Side-chain substitutions in a nanobody against a Capnocytophaga DUF1016 protein

The target is a DUF1016 N-terminal domain-containing protein from Capnocytophaga, possibly just one domain of it, and the binder is a nanobody (VHH).

Target sequence: MKKEVTLQESLITDLRTLINEARNKVALIVNTEITLLYWHIGKRINEEVLGNQRAEYGKQIVSTLSTQLTKEYGRGFELRNLRRMMQFAELFPDFQIVAPLARQLSWSLNSPHEPSCTSNYRK

Starting nanobody: QVQLVESGGGLVQPGGSLRLSCAASRSLSGIHIVGWYRQAPGKERESVASHATYRGTKYADSVKGRFTISRDNAKNTVYLQMNSLKPEDTAVYYCTTYNMFTDEESWGQGTQVTVSS

Modelled complex:
């Protein structure tokens, strides 16, 4: 085996590793931050609805938030997704528990999956 | 849909007590808000008592200290203990539930409470 052929394969392998590790790190960071954002949104909405204690208010405020957030930030704040965020926050009511788990969870921004934090874990 | 059936209403003298029951057709374990409303003849329906998971109870000023809302998830039942009843408490009483994850609100048919001599 000539040295230049061996060096090319080890160089390509090293570069693939660097590229994939960087891409995976960025994806994990983004997923973690989106997951925690949605937890906080769900928690705040839950506190609002439970504090008021009237069904009509709960219906109106979640619908109003969906409309306003969709207008300001685009897709991802449909009623169904907001209610999934609300369920998520109730499932994990303690921030100290959910924060370390967010790296292992996955949230599909456009998916209607329920109760749909799919595990996203590092090897 | 959760179906709700109230019971325990009736005629009672001023100063008396009644306990209203609201039996649910499905488990209440996922229900976030339960409540009691009342409507007297010629008046608007008003909230009497409510209980929210993790937040506790609220009462209308006119019944505070006299009425107590509670729930028994094992029996799928919501209660309203009404003490020191007054003629002004005469109304049809309605049980309500709300699931804030599904946006499902349910109401019972109502039970009559009459407070008179």
């Amino acid at each position: 085996m000539k040295k230049e052929v061996t060096l090319q394969e080890s160089l390509i392998t090293d570069l693939r590793t660097l590229i994939n590790e960087a891409r995976n790190k960025v994806a994990l960071i983004v997923n973690t931050e989106i997951t925690l954002l949605y937890w906080h949104i769900g928690k705040r909405i839950n506190e609002e609805v439970l504090g008021n204690q009237r069904a009509e208010y709960g219906k109106q405020i979640v619908s109003t938030l969906s409309t306003q957030l969709t207008k300001e930030y685009g897709r991802g704040f449909e009623l169904r997704n907001l209610r999934r965020m609300m369920q998520f926050a109730e499932l994990f009511p303690d921030f100290q528990i959910v924060a370390p788990l967010a790296r292992q969870l996955s949230w599909s921004l456009n998916s209607p999956h329920e109760p749909s934090c799919t595990s996203n874990y590092r090897k | 849909q959760v179906q709700l059936v109230e019971s325990g209403g009736g005629l009672v003298q001023p100063g008396g007590s009644l306990r209203l029951s609201c039996a649910a057709s499905r488990s209440l374990s996922g229900i976030h808000i339960v409540g009691w409303y009342r409507q007297a003849p010629g008046k608007e329906r008003e909230s009497v008592a409510s209980h929210a998971t993790y937040r506790g109870t609220k009462y209308a000023d006119s019944v505070k200290g006299r009425f107590t809302i509670s729930r028994d998830n094992a029996k799928n039942t919501v209660y309203l203990q009404m003490n020191s009843l007054k003629p002004e408490d005469t109304a049809v009483y309605y049980c309500t539930t709300y699931n804030m994850f599904t946006d499902e609100e349910s109401w019972g048919q109502g039970t009559q409470v009459t407070v008179s001599s």

All structures here are modelled, and every effect on binding is a computed judgement of the interface, not a measurement. Numbering runs sequentially along each chain, without an antibody scheme.

The starting design lies across two helical stretches of the target and a short loop carrying its Gln53. The nanobody surrounds that glutamine with Ile33 from CDR1 and Ser50, Ala52, Gly56 and Lys58 from CDR2. In CDR3, Tyr98, Asp103 and Glu105 gather around target Lys59, with Asp103 forming salt bridges to it and to target Arg83. The neighbouring Met100 and Phe101 both rest on target Met86, while His32 of CDR1 hydrogen-bonds to target Glu90.

Each candidate is made by substituting residues in the current lead, the best nanobody so far, and is compared with it. The starting design is the first lead.

Candidate 1. Following Ala52 to Arg and Arg55 to Lys, the complex shows greatly impaired predicted binding. Both original CDR2 residues lie against target Leu50, and Ala52 also meets target Gln53. The candidate has no reliable pose. A long, charged arginine may not fit where a methyl group sat, but the effects of the two substitutions cannot be separated.

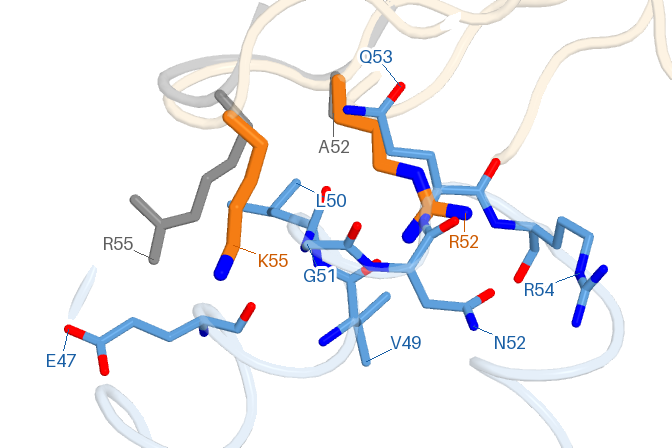
Ala52 to Arg and Arg55 to Lys, overlaid on the lead's pose near target Leu50 and Gln53, with old side chains gray, new ones orange and target residues blue. Throughout, dashed lines are the polar contacts of just the one model drawn; the text follows the consensus of the predictions, so the two can differ.

Candidate 2. The sequence containing Ala52 to Leu is predicted to bind much more loosely. Alanine's fit against target Leu50 and Gln53 gives way to an uncertain placement of the whole nanobody. Leucine keeps the position nonpolar, so its bulk is the likely problem.

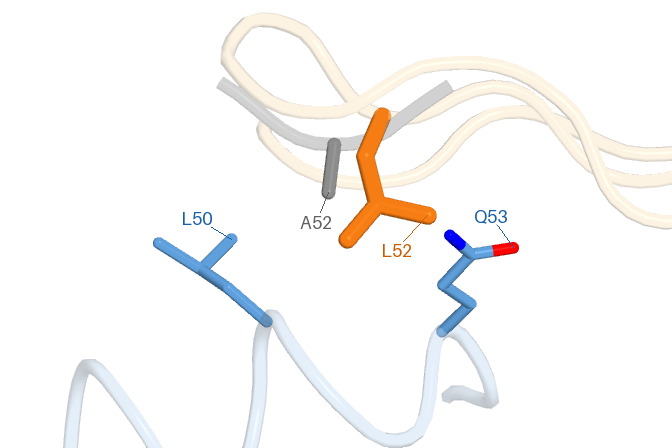
Ala52 to Leu beside target Leu50 and Gln53.

Candidate 3. For Tyr98 to Ser, the computed call is binding far weaker than the current lead's. This CDR3 tyrosine covers target Ala55, Gly58 and Lys59, and with serine no dependable pose emerges. Alanine and glycine leave a shallow surface that a broad ring can lie on, and serine is probably too short to cover it.

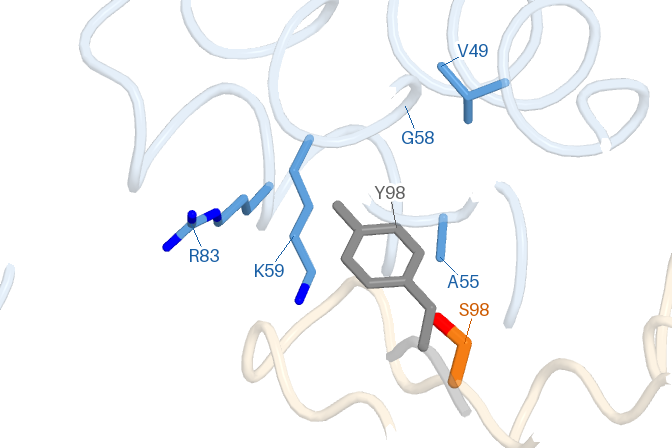
Tyr98 to Ser near target Ala55, Gly58 and Lys59.

Candidate 4. After Ile33 to Phe, modelled binding drops sharply. The CDR1 isoleucine presses against target Gln53, whereas the phenylalanine version cannot be placed with confidence. Both residues are hydrophobic, which suggests that size and shape matter in the space around the glutamine.

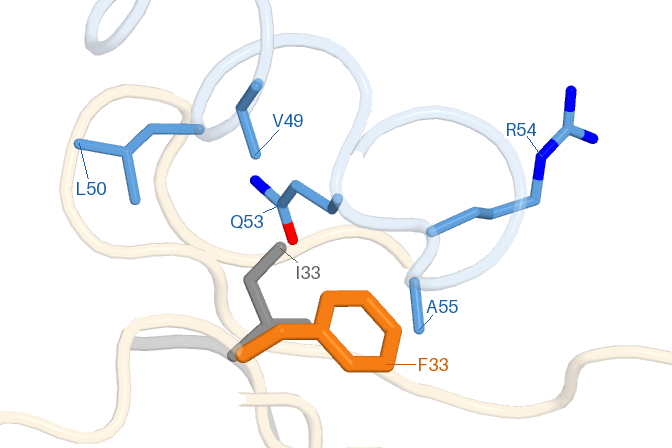
Ile33 to Phe, overlaid on the lead's pose near target Val49, Leu50 and Gln53.

Candidate 5. The nanobody carrying Met100 to Ile is expected to bind about as tightly as the current lead. Isoleucine retains the CDR3 methionine's packing with target Val49, Leu50 and Met86, and its backbone hydrogen bond to target Arg83. Contact with target Asn46 disappears, while the nanobody's Ile33 gains one with target Leu50. This greasy patch seems to accept either nonpolar shape. With no clear gain, Met100 stays.

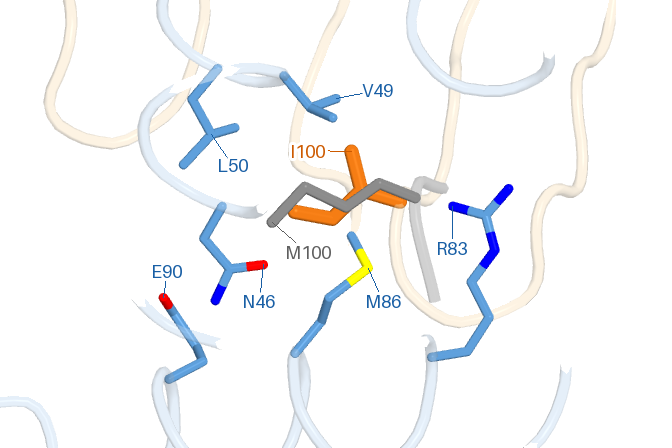
Met100 to Ile among target Asn46, Val49, Leu50, Arg83 and Met86.

Candidate 6. For Gly56 to Thr with Lys58 to His, the prediction is weaker binding. Threonine preserves the glycine's backbone hydrogen bond to target Gln53. The lysine, however, hydrogen-bonds to the backbone of target Gly51 and lies along Gln53, whereas the shorter histidine loses that bond and only grazes the glutamine. Lost reach is a plausible cause, although the threonine may contribute. Neither substitution is kept.

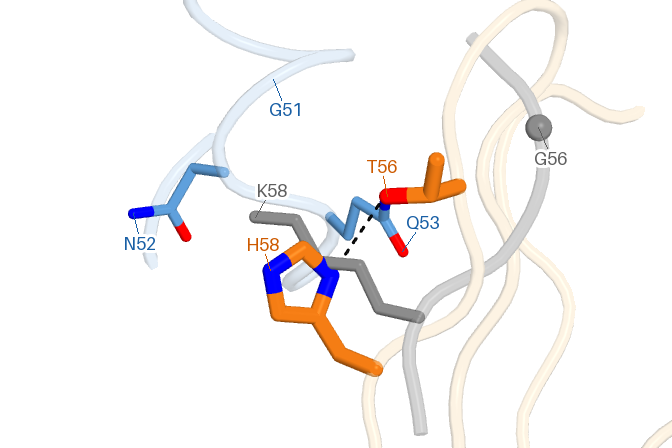
Gly56 to Thr and Lys58 to His near target Gly51, Asn52 and Gln53.

Candidate 7. Following Glu105 to Met, predicted binding is severely impaired. The CDR3 glutamate sits against target Ala55 and Lys59, and methionine leaves the pose unresolved. Although the lead shows no salt bridge from this residue, a negative charge near the lysine may help in a way that a neutral chain of similar length cannot.

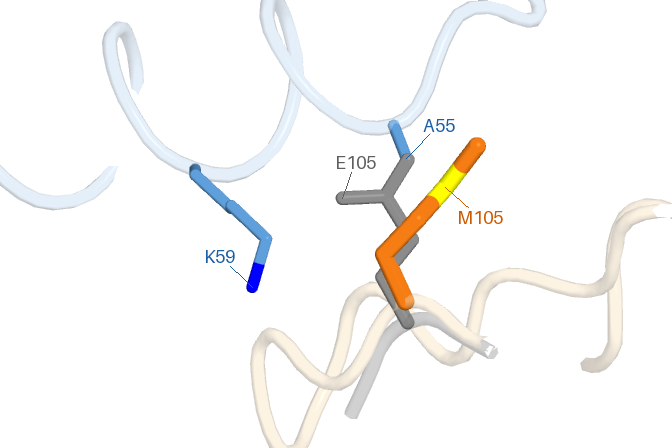
Glu105 to Met, overlaid on the lead's pose beside target Ala55 and Lys59.

Candidate 8. The sequence containing Ile33 to Val and Glu105 to Gly is predicted to hold the target far more loosely, with no trustworthy pose. Valine shortens the side chain that meets target Gln53, and glycine removes the one lying on target Ala55 and Lys59. Losing the glutamate could be enough, given candidate 7, so valine's own effect remains unknown.

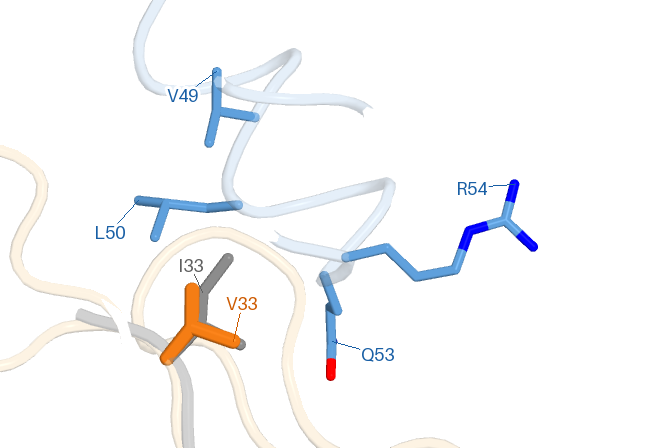
Ile33 to Val, overlaid on the lead's pose near target Val49, Leu50 and Gln53.

Candidate 9. For Tyr98 to Ala, the call is a large loss of predicted affinity. A methyl group replaces the ring that spans target Ala55, Gly58 and Lys59, and the complex has no well-defined arrangement. Polar serine and nonpolar alanine fare alike, pointing to the missing ring as the shared cause.

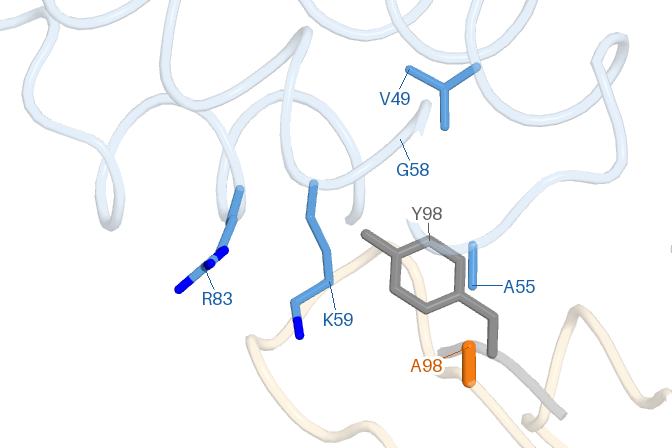
Tyr98 to Ala near target Ala55, Gly58 and Lys59.

Candidate 10. With Ile33 to Lys and Ala52 to Arg, the complex shows much poorer modelled binding. Two nonpolar neighbours of target Gln53, one also touching target Leu50, become long and positively charged, and no convincing pose results. Crowding and the cost of burying charge are both plausible, but neither substitution is tested alone.

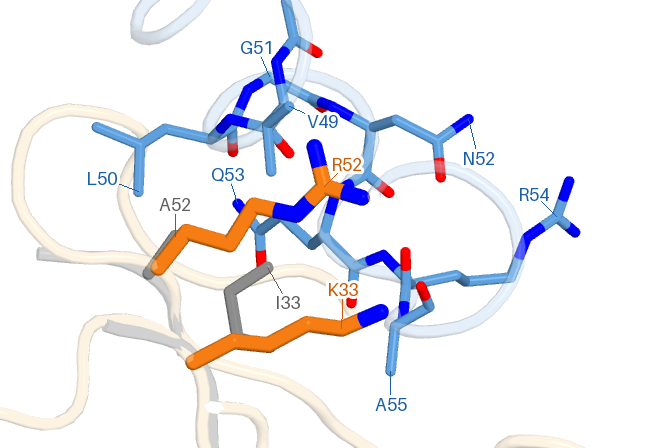
Ile33 to Lys and Ala52 to Arg, overlaid on the lead's pose near target Leu50, Gln53 and Arg54.

Candidate 11. The nanobody carrying Tyr98 to Ile is expected to bind far less tightly, and its position on the target is uncertain. Isoleucine offers more hydrophobic bulk than alanine, but it is branched and shorter than tyrosine. The surface formed by target Ala55, Gly58 and Lys59 appears to need the ring's reach or flatness.

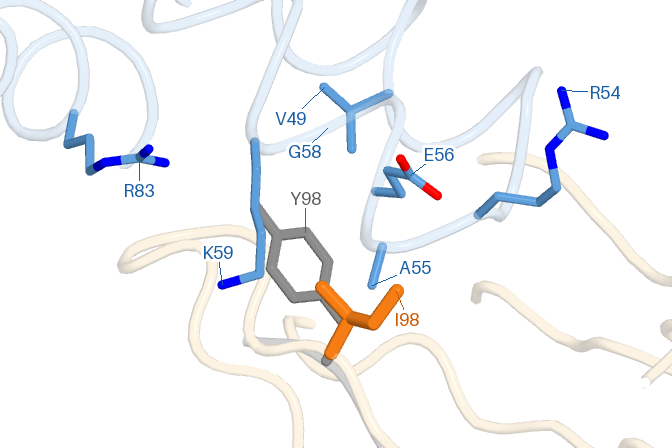
Tyr98 to Ile, overlaid on the lead's pose near target Ala55, Gly58 and Lys59.

Candidate 12. For Ser50 to Asp with Tyr98 to Glu, computed binding is greatly weakened. In the lead, the CDR2 serine hydrogen-bonds to target Gln53 and the tyrosine lies on target Lys59. The new acids could in principle pair with those same residues, yet no reliable pose forms. Removing the ring may suffice to explain this, leaving the aspartate's part unclear.

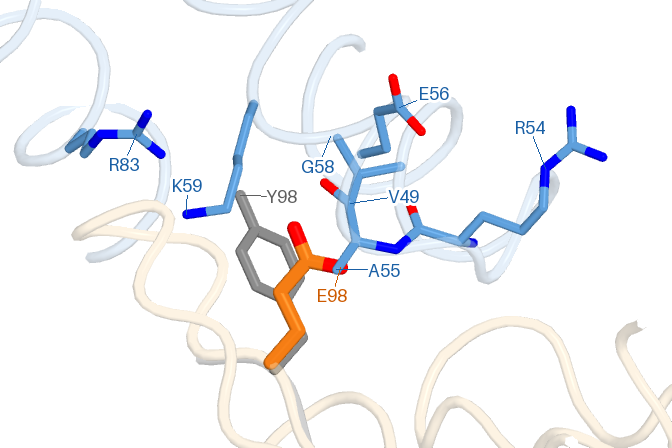
Tyr98 to Glu, overlaid on the lead's pose near target Ala55, Gly58, Lys59 and Arg83.

Candidate 13. Following Ser50 to Arg, the complex shows a steep fall in predicted binding. Serine's hydrogen bond to target Gln53 gives way to an unsettled pose. Arginine can donate hydrogen bonds too, but it is probably much too long for a partner so close.

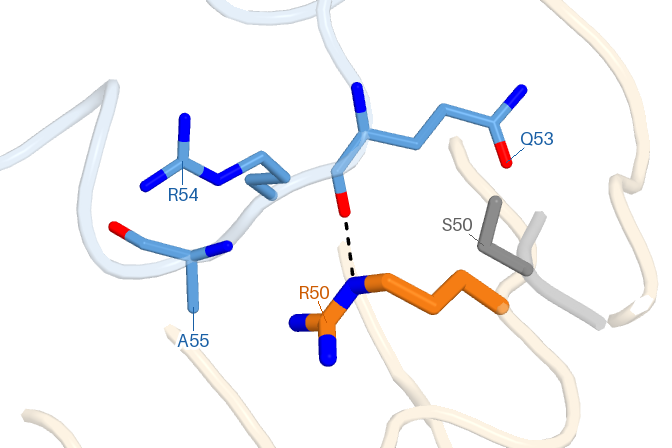
Ser50 to Arg near target Gln53, Arg54 and Ala55.

Candidate 14. The sequence containing Ser50 to Gly is predicted to bind much more weakly, again without a dependable pose. Glycine adds no bulk, so crowding cannot be the whole story at this position. The likely cost is the hydroxyl that bonds to target Gln53, perhaps along with a looser backbone.

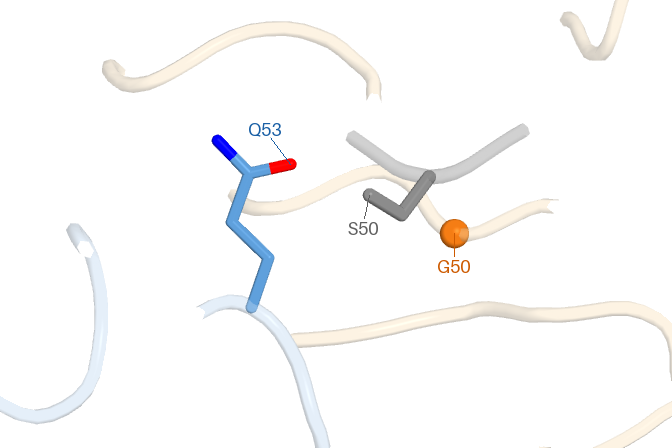
Ser50 to Gly beside target Gln53.

Candidate 15. For Ser50 to Asn with Ala52 to Val, the modelled result is far weaker binding. The serine's bond to target Gln53 and the alanine's packing on target Leu50 and Gln53 can no longer be traced, as the pose is uncertain. Each substitution keeps the general chemistry while adding size. That fits a tight space around the glutamine, though either could be responsible.

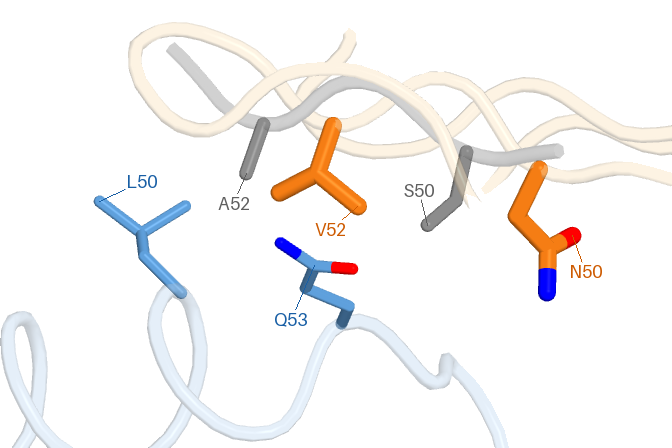
Ser50 to Asn and Ala52 to Val beside target Leu50 and Gln53.

Candidate 16. After Ser50 to Leu, predicted binding is heavily impaired and the nanobody finds no clear placement. Leucine is larger than serine and has no side-chain group to hydrogen-bond with target Gln53. Taken together, the variants here suggest that the position needs both small size and a polar tip.

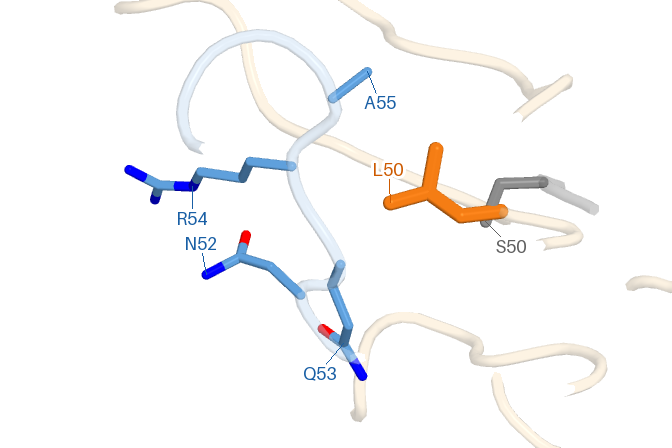
Ser50 to Leu near target Asn52, Gln53, Arg54 and Ala55.

Candidate 17. The nanobody carrying Phe101 to Met is predicted to bind more tightly. Methionine keeps the phenylalanine's packing against target Met86, Gln87 and Glu90 and adds a backbone hydrogen bond to Gln87. Elsewhere, the nanobody's His32 now also packs against target Glu90, while its Tyr98 loses touch with target Gly58. A flexible side chain may let CDR3 settle against the helix more readily than a rigid ring does. This candidate becomes the current lead.

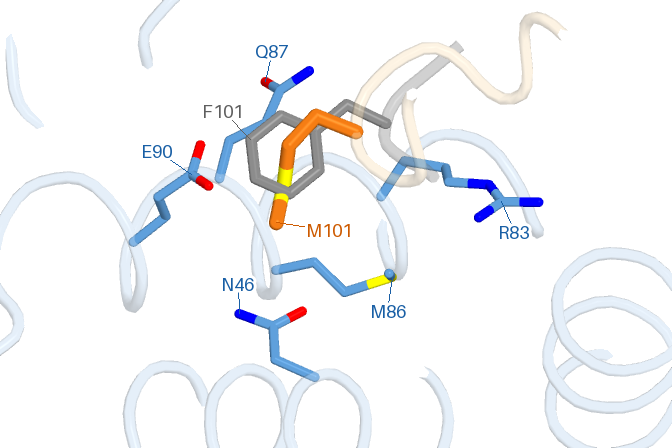
Phe101 to Met against target Met86, Gln87 and Glu90.

Candidate 18. For His32 to Gln with Tyr54 to Arg, the computed call is improved binding over the Met101 lead. The histidine hydrogen-bonds to and packs against target Glu90, whereas glutamine only brushes that residue and target Leu50. In CDR2, the tyrosine has no steady target contact, but arginine forms a salt bridge with Glu90. The nanobody's Ile33 also gains packing on target Val49, and its Ser50 on target Gln53. The charge pair plausibly outweighs the lost histidine bond, though neither substitution is isolated. Both are carried forward.

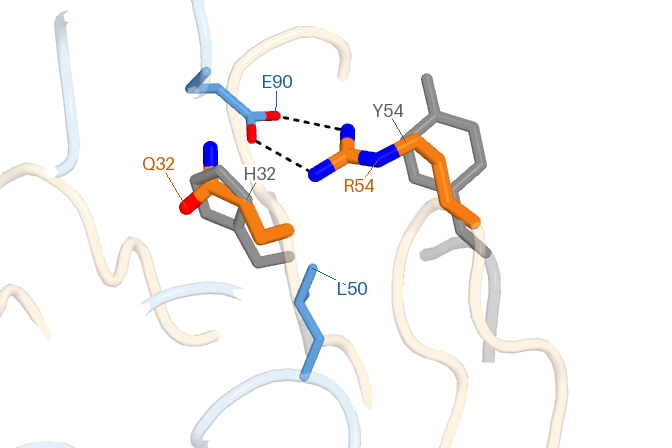
His32 to Gln and Tyr54 to Arg near target Leu50 and Glu90.

The best design is candidate 18, which combines His32 to Gln, Tyr54 to Arg and Phe101 to Met. It is predicted to bind far better than the starting design, with moderate confidence in the modelled interface.

Final nanobody: QVQLVESGGGLVQPGGSLRLSCAASRSLSGIQIVGWYRQAPGKERESVASHATRRGTKYADSVKGRFTISRDNAKNTVYLQMNSLKPEDTAVYYCTTYNMMTDEESWGQGTQVTVSS

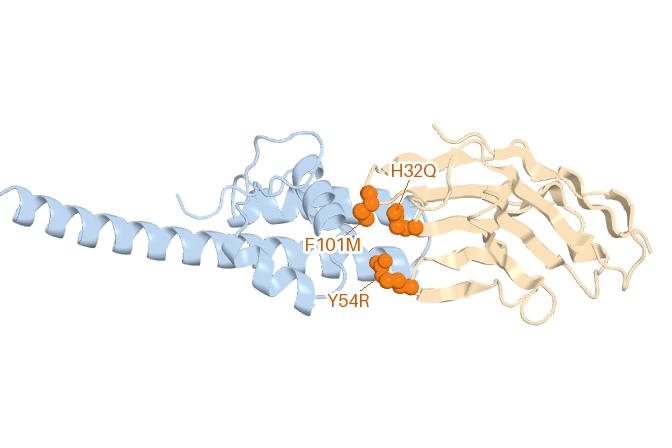
The whole final complex, with the target pale blue, the nanobody pale orange and the side chains that differ from the start as orange spheres.

The predictions favor a close-fitting surround for target Gln53. On the nanobody, that means a small hydroxyl at Ser50, a minimal nonpolar side chain at Ala52 and an aliphatic one at Ile33. Gly56 and the long Lys58, which reaches the backbone of target Gly51, are best left as a pair.

In CDR3, they favor the Tyr98 ring over target Ala55, Gly58 and Lys59, with the acidic Glu105 nearby. The nanobody's Asp103 keeps its salt bridges to target Lys59 and Arg83, though it is never varied. Position 100 takes methionine or isoleucine against target Val49, Leu50 and Met86, and position 101 does better with flexible methionine than with phenylalanine. Target Glu90 appears to welcome a positive partner, supplied by the nanobody's Arg54 in combination with Gln32.

The changes to avoid, by these predictions, are added bulk or charge around target Gln53 and loss of the nanobody's Ser50 hydroxyl, Tyr98 ring or Glu105 carboxylate. The modelled gains come from the side of the interface facing the target helix that carries Met86, Gln87 and Glu90.